A nanobody against glucose-6-phosphate isomerase

Let us begin with the surface our nanobody covers. It belongs to a glucose-6-phosphate isomerase from Eubacteriales, and it is made of beta strands and neighboring loops. Leucine and isoleucine side chains offer nonpolar patches, glycines leave stretches of backbone exposed, and charged residues, many of them acidic, lie among them.

The target sequence, possibly one domain of the protein, is: MRIVFDDIKESLAPNFKGGEKSFASRAYSDGKNKMMKGRLVPGASIGLHRHEGNCEMIYVLEGSGKMLYDGGEERLSAGDFHYCPEGHEHSFINDGDRDLVFIAVVPAQ

The starting nanobody is: QVQLQESGGGLVQAGGSLRLSCAASGTTLSKNVNGWYRQAPGKERELVAGIFSDGITVYADSVKGRFTISRDNAKNTVYLQMNSLKPEDTAVYYCAVYIKLGSRPYDSKKYWGQGTQVTVSS

Residues are numbered sequentially along each chain, without an antibody numbering scheme. Every structure and every effect on binding that I describe is computed rather than measured.

We start in the nanobody's CDR2 loop, with Phe52Tyr and Ile56Phe. Phe52 rests against the target's Lys66, Leu68, Glu73 and Ile93, while Ile56 only grazes its Lys66, Ile93 and Asp95. The calculation strongly disfavors the pair and finds no reliable binding orientation. Both side chains grow, so crowding is plausible, though we cannot assign it to either one.

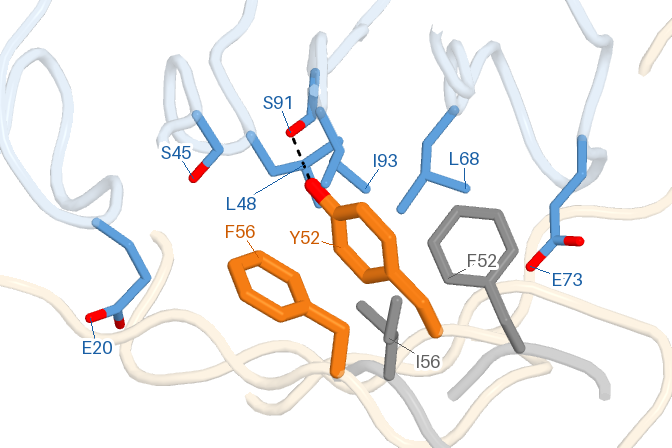
Phe52Tyr and Ile56Phe, with old side chains in gray, new ones in orange, and target residues including Leu68, Glu73 and Ile93 in blue. Dashes in these pictures mark polar contacts in a single prediction; the text goes by what most predictions agree on, which may be fewer bonds.

Back on the starting design, consider Asp54Leu. The binder's Asp54 forms a salt bridge with target Lys66, but also lies near the like charge of target Asp95. This mutation is predicted to impair binding severely. No convincing complex emerges, which suggests that the salt bridge is worth more than the repulsion costs.

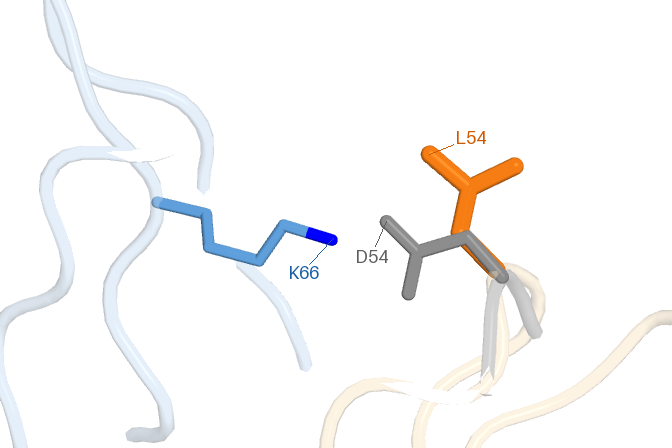
Asp54Leu, laid onto the earlier design's pose, beside target Lys66.

Over in CDR3, Lys110Tyr replaces a lysine that hydrogen bonds to the backbone of target Asp70. The variant is heavily disfavored by the calculation, and its placement becomes uncertain. A rigid, neutral ring may suit this acidic loop less well than a flexible, positive side chain.

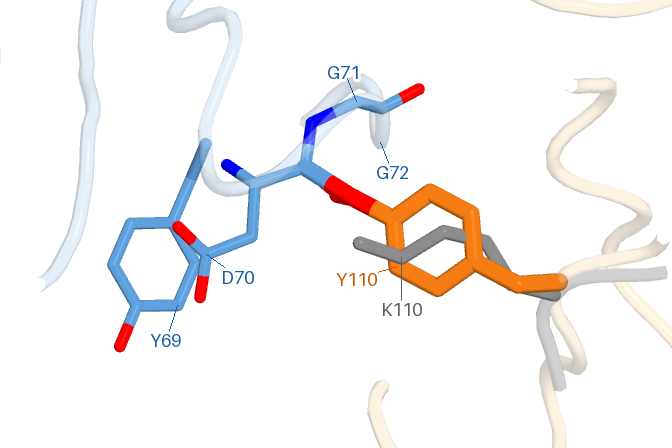
Lys110Tyr with target Tyr69, Asp70, Gly71 and Gly72.

Asp54Gln revisits the binder's salt bridge to target Lys66, this time with a polar replacement. The prediction is a large impairment of binding, with no dependable pose. Glutamine can hydrogen bond but has no charge, so, taking it together with leucine, I infer that the negative charge matters here.

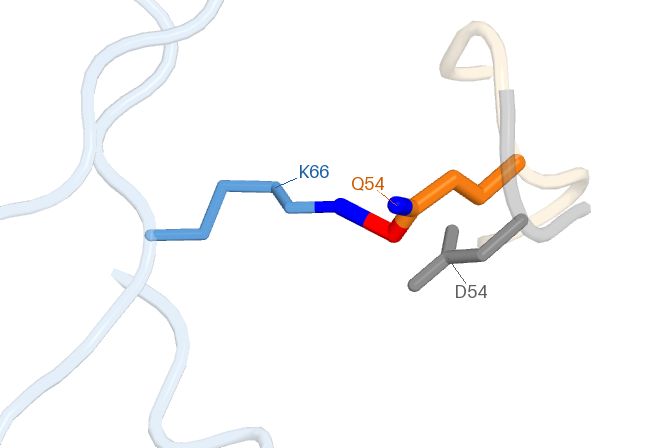
Asp54Gln next to target Lys66.

Now take Ser53Thr with Val58Ile. The serine just brushes target Glu73, and the valine leans on target Ile93. This combination is strongly disfavored by the calculation, which cannot place the nanobody with confidence. Each side chain gains only a methyl group, and the variant does not tell us which addition is responsible.

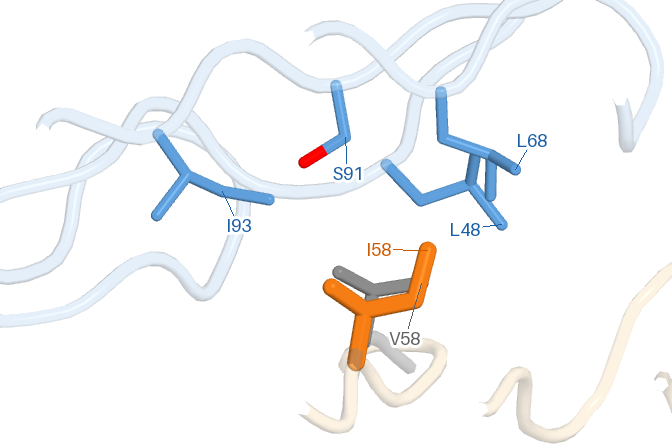
Val58Ile among target Leu48, Leu68, Ser91 and Ile93.

Phe52Leu and Tyr98Asp replace two aromatic residues. Phe52 touches target Lys66, Leu68, Glu73 and Ile93, and Tyr98, in CDR3, lies over target Gly71 and Gly72. Together the mutations are predicted to improve binding, and this becomes the best design so far. Leu52 keeps the contacts with Lys66 and Glu73, Asp98 stays on the glycines, and the binder's Ser53 gains a hydrogen bond to Glu73. Perhaps the smaller leucine lets CDR2 settle closer, although the credit belongs to the pair.

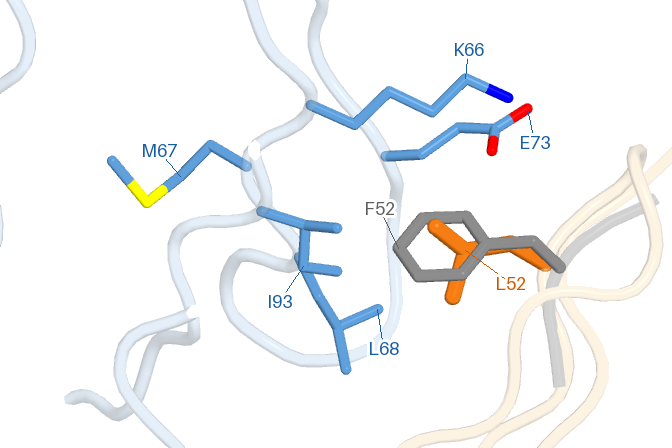
Phe52Leu with target Lys66, Leu68, Glu73 and Ile93.

On that background, Asp98His changes the aspartate lying against target Gly71 and Gly72. The calculation favors it, so we carry histidine forward. It covers the same glycines, and the binder's Ser53 adds a backbone hydrogen bond with target Glu73. A likely explanation is that histidine lays a flat ring on exposed backbone while removing a negative charge from an acidic neighborhood.

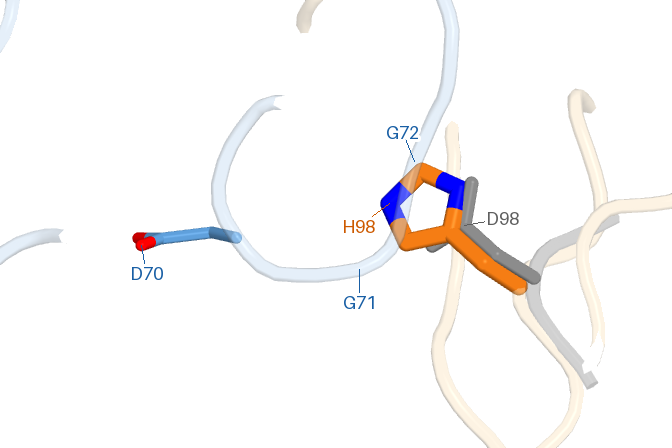
Asp98His against target Asp70, Gly71 and Gly72.

Next come Val33Asn, in CDR1, and His98Pro. Both existing residues touch target Gly71 and Gly72, and the valine also reaches Glu73. Binding is predicted to be greatly impaired, and no clear docking arrangement remains. Asparagine may be too polar for the valine's place, or proline may distort CDR3.

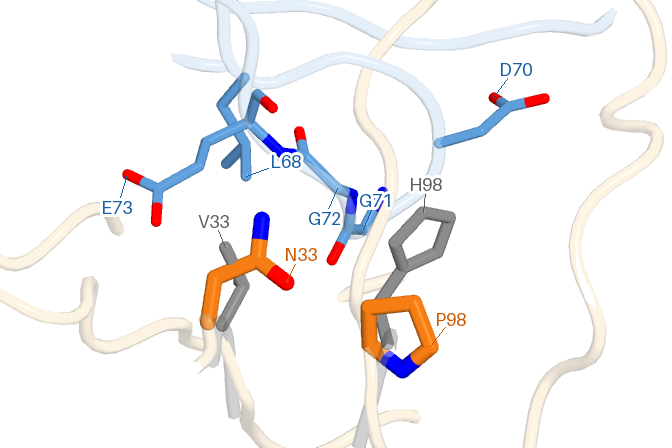
Val33Asn and His98Pro, laid onto the earlier design's pose, near target Gly71, Gly72 and Glu73.

Ser30Gly alters a CDR1 residue that has no consistent contact with the target. The calculation is essentially indifferent, and we keep serine. Glycine makes no steady contact either, and although the binder's Val58 picks up a contact with target Ile93, that brings no clear advantage.

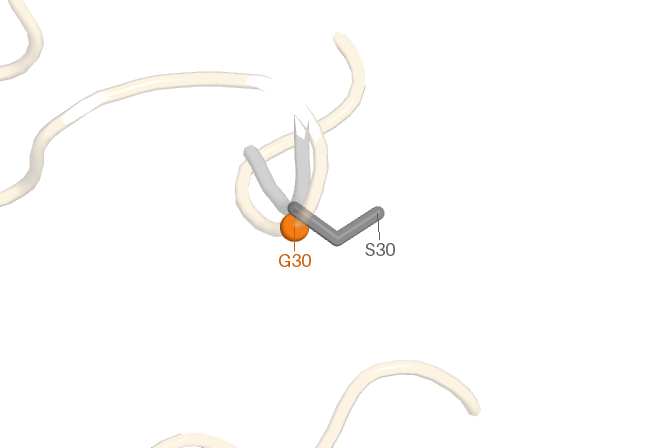
Ser30Gly, with no target residue close enough to be drawn.

In CDR2 again, we pair Leu52Ile with Tyr59Ser. The leucine sits against target Lys66 and Glu73, while the tyrosine scarcely reaches target Leu48. The calculation disfavors this variant by a wide margin and yields no trustworthy pose. Isoleucine branches nearer the backbone and may fit poorly, or losing the tyrosine ring may unsettle the nanobody itself.

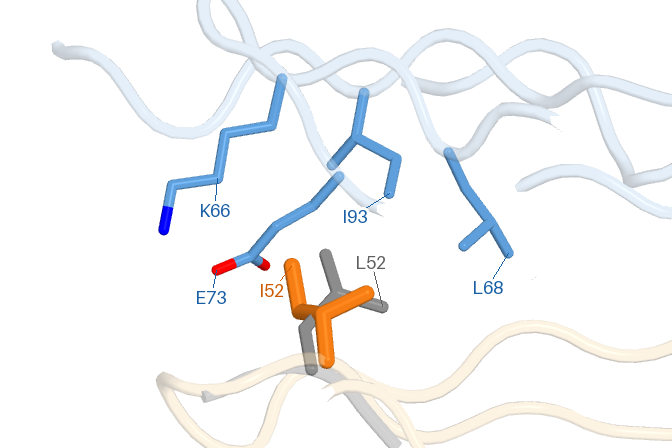
Leu52Ile beside target Lys66, Leu68, Glu73 and Ile93.

What about Tyr59His with Lys110Arg? Tyr59 has that glancing contact with target Leu48, and Lys110 hydrogen bonds to the backbone of target Asp70. The pair is predicted to impair binding. Yet histidine still grazes Leu48 and arginine keeps the hydrogen bond, so the contacts do not explain the loss.

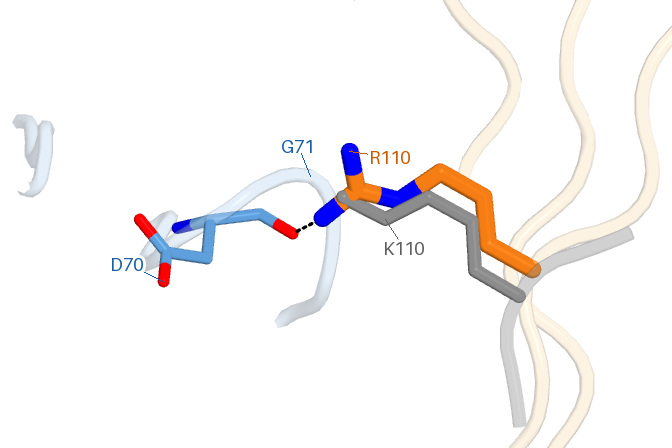
Lys110Arg with target Asp70 and Gly71.

Another variant combines Ser53Leu, Asp54Phe and Pro105Thr. Ser53 hydrogen bonds with target Glu73. Asp54 pairs with target Lys66, close to the acidic Glu73 and Asp95, and Pro105, in CDR3, touches target Glu74. The result is sharply disfavored by the calculation, with no well-defined complex. Stripping polar groups from CDR2 is a plausible cause, in line with the earlier mutations of Asp54, though losing the proline could contribute.

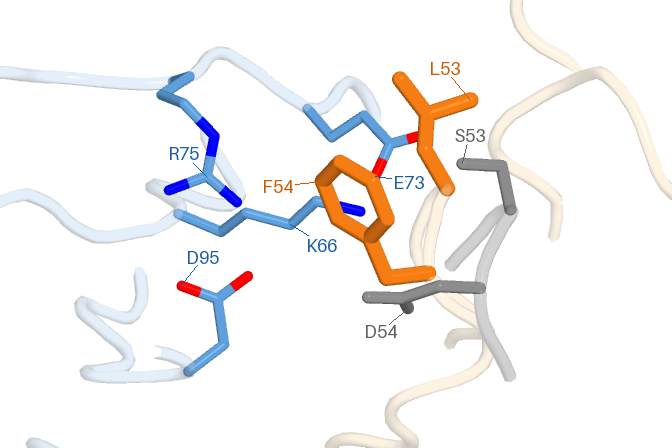
Ser53Leu and Asp54Phe, laid onto the earlier design's pose, with target Lys66, Glu73, Arg75 and Asp95.

Leu52Phe restores the original ring, here alongside Val58Leu. In the best design so far, Leu52 contacts target Lys66 and Glu73, and Val58 contacts target Leu68. These mutations are predicted to impair binding substantially. Phe52 regains target Leu68 and Ile93, and Leu58 touches target Leu48 and Leu68, but the binder's Ser53 loses its hydrogen bonds to Glu73. Its neighbor Asp54 is no longer near that glutamate either. My reading is that the extra bulk holds CDR2 away from Glu73, at a cost the added packing cannot repay.

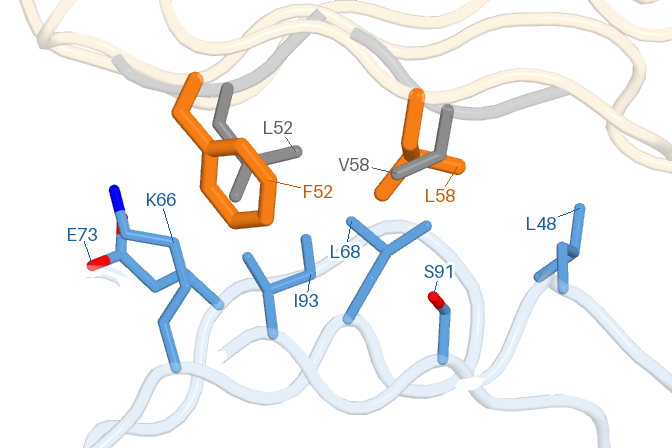
Leu52Phe and Val58Leu among target Leu48, Lys66, Leu68, Glu73 and Ile93.

We turn to Val33Ile and Pro105Leu. The valine lies along target Gly71, Gly72 and Glu73, and the proline meets target Glu74. The calculation strongly disfavors them, leaving the binding orientation unresolved. Isoleucine might crowd the target's backbone, or CDR3 might miss the proline's rigidity.

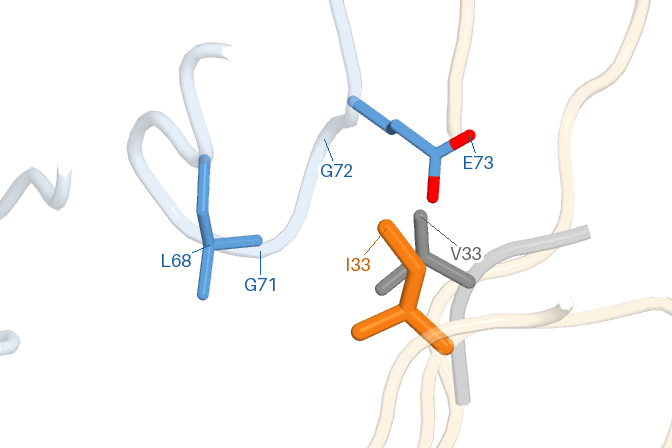
Val33Ile near target Leu68, Gly71, Gly72 and Glu73.

Leu52Arg and Ile56Lys bring positive charge into CDR2, where the leucine touches target Lys66 and Glu73 and the isoleucine rests on target Ile93. A severe impairment of binding is predicted, and no credible pose is found. Despite the nearby acids, these long, charged side chains may sacrifice nonpolar packing and repel Lys66.

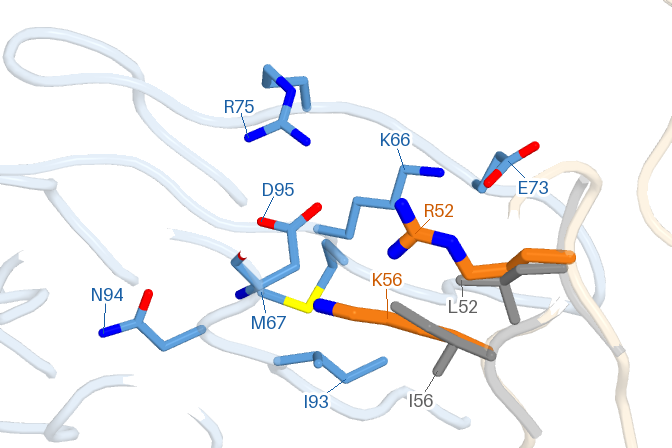
Leu52Arg and Ile56Lys, laid onto the earlier design's pose, with target Lys66, Glu73, Ile93 and Asp95.

Now consider Val33Ile, Ser53Asp and Val58Ala. Val33 covers target Gly71 through Glu73, Ser53 hydrogen bonds with that glutamate, and Val58 touches target Leu68. This set is heavily disfavored by the calculation, and the nanobody has no settled position. An aspartate facing Glu73 would probably be repelled, though Val33Ile also appeared in an earlier disfavored variant.

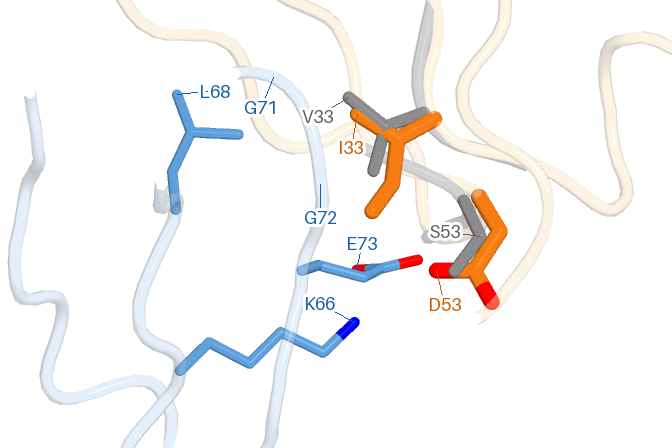
Val33Ile and Ser53Asp, laid onto the earlier design's pose, near target Gly71, Gly72 and Glu73.

The next combination is Ser53Thr, Val58Ala and Ser108Gly. Again Ser53 starts out bonded to target Glu73 and Val58 against target Leu68, while Ser108, in CDR3, has no lasting target contact. This variant is predicted to improve binding greatly, and it becomes the best design so far.

Thr53 keeps the hydrogen bonds and also packs against Glu73, and Ala58 now meets target Leu48. The binder's Tyr59 forms a backbone-to-backbone hydrogen bond with Leu48, and its framework residue Glu44 gains packing against target Arg50. Meanwhile, binder Asp54 is no longer close to Glu73, and binder Lys110 gives up its bond to target Asp70, so that bond appears dispensable here. Recall that threonine at 53 was disfavored when paired with isoleucine at 58. A small residue at 58 may let the backbones approach each other, but the backgrounds differ, and none of these three mutations is tested alone.

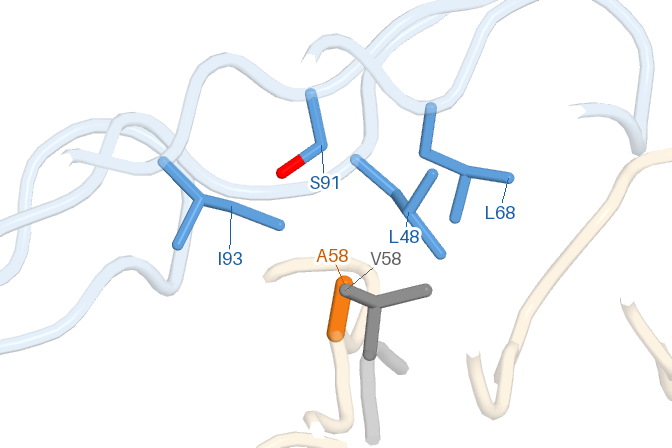
Val58Ala with target Leu48, Leu68, Ser91 and Ile93.

From there, Thr28Ile and Ser30Gly in CDR1 join Ser103Pro in CDR3. None of the original residues touches the target consistently. Predicted binding is about the same, and the mutations are not kept. The replacements make no steady contact either, which probably explains their small effect.

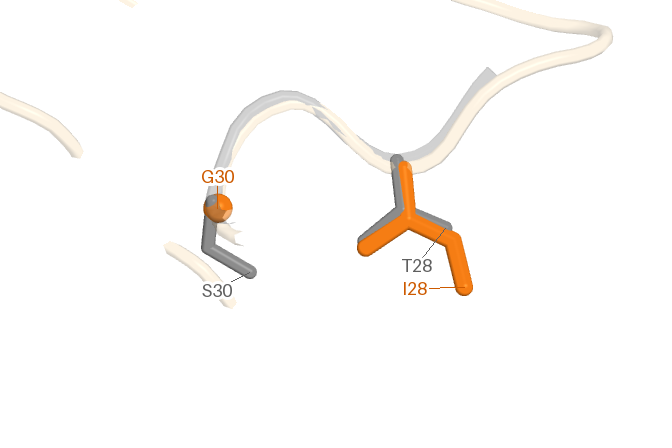
Thr28Ile and Ser30Gly, with no target residue near enough to be drawn.

The best design overall therefore carries Phe52Leu, Ser53Thr, Val58Ala, Tyr98His and Ser108Gly. The calculation strongly favors it over the start and models its interface with confidence.

Its sequence is: QVQLQESGGGLVQAGGSLRLSCAASGTTLSKNVNGWYRQAPGKERELVAGILTDGITAYADSVKGRFTISRDNAKNTVYLQMNSLKPEDTAVYYCAVHIKLGSRPYDGKKYWGQGTQVTVSS

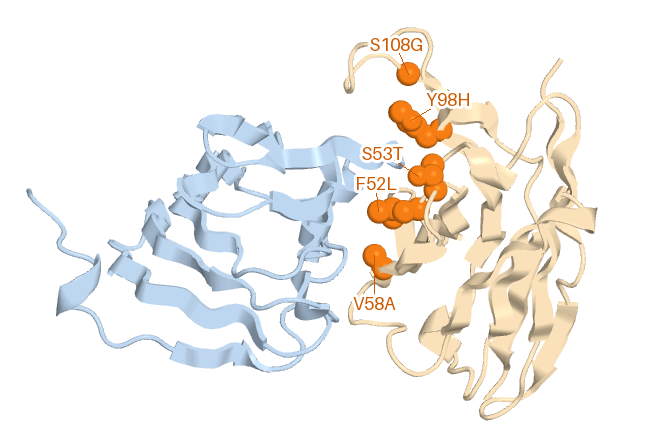
The whole final complex, with the target in pale blue, the binder in pale orange, and side chains that differ from the start as orange spheres.

So what does this target want from a binder? The predictions favor a compact CDR2 with well-placed polar groups. That means leucine at 52 against target Lys66, Leu68 and Glu73, a small hydroxyl-bearing residue at 53 to bond with Glu73, and aspartate at 54 to pair with Lys66. Further along, Ile56 covers target Ile93, and alanine at 58 accompanies a backbone hydrogen bond between Tyr59 and target Leu48. Over the target's Gly71 and Gly72, the favored design places Val33 and His98, with histidine preferred to aspartate.

The framework supplies the rest of the modelled interface, although no variant tests these positions. Its Tyr37 hydrogen bonds to target Glu89, Leu47 rests on target Leu48 and Glu89, and Asp61 lies against target Lys17 and Gly18. Its Glu44 and Lys64 form salt bridges with target Arg50 and Glu20, respectively.

The predictions argue most directly against removing the charge at binder position 54 or putting tyrosine at 110. With less certainty, because the mutations came in groups, they also discourage extra bulk at 33, 52, 56 and 58, positive charge at 52 and 56, and an acid at 53. On this surface, they tend to favor side chains modest enough to leave the hydrogen bonds and salt bridges within reach.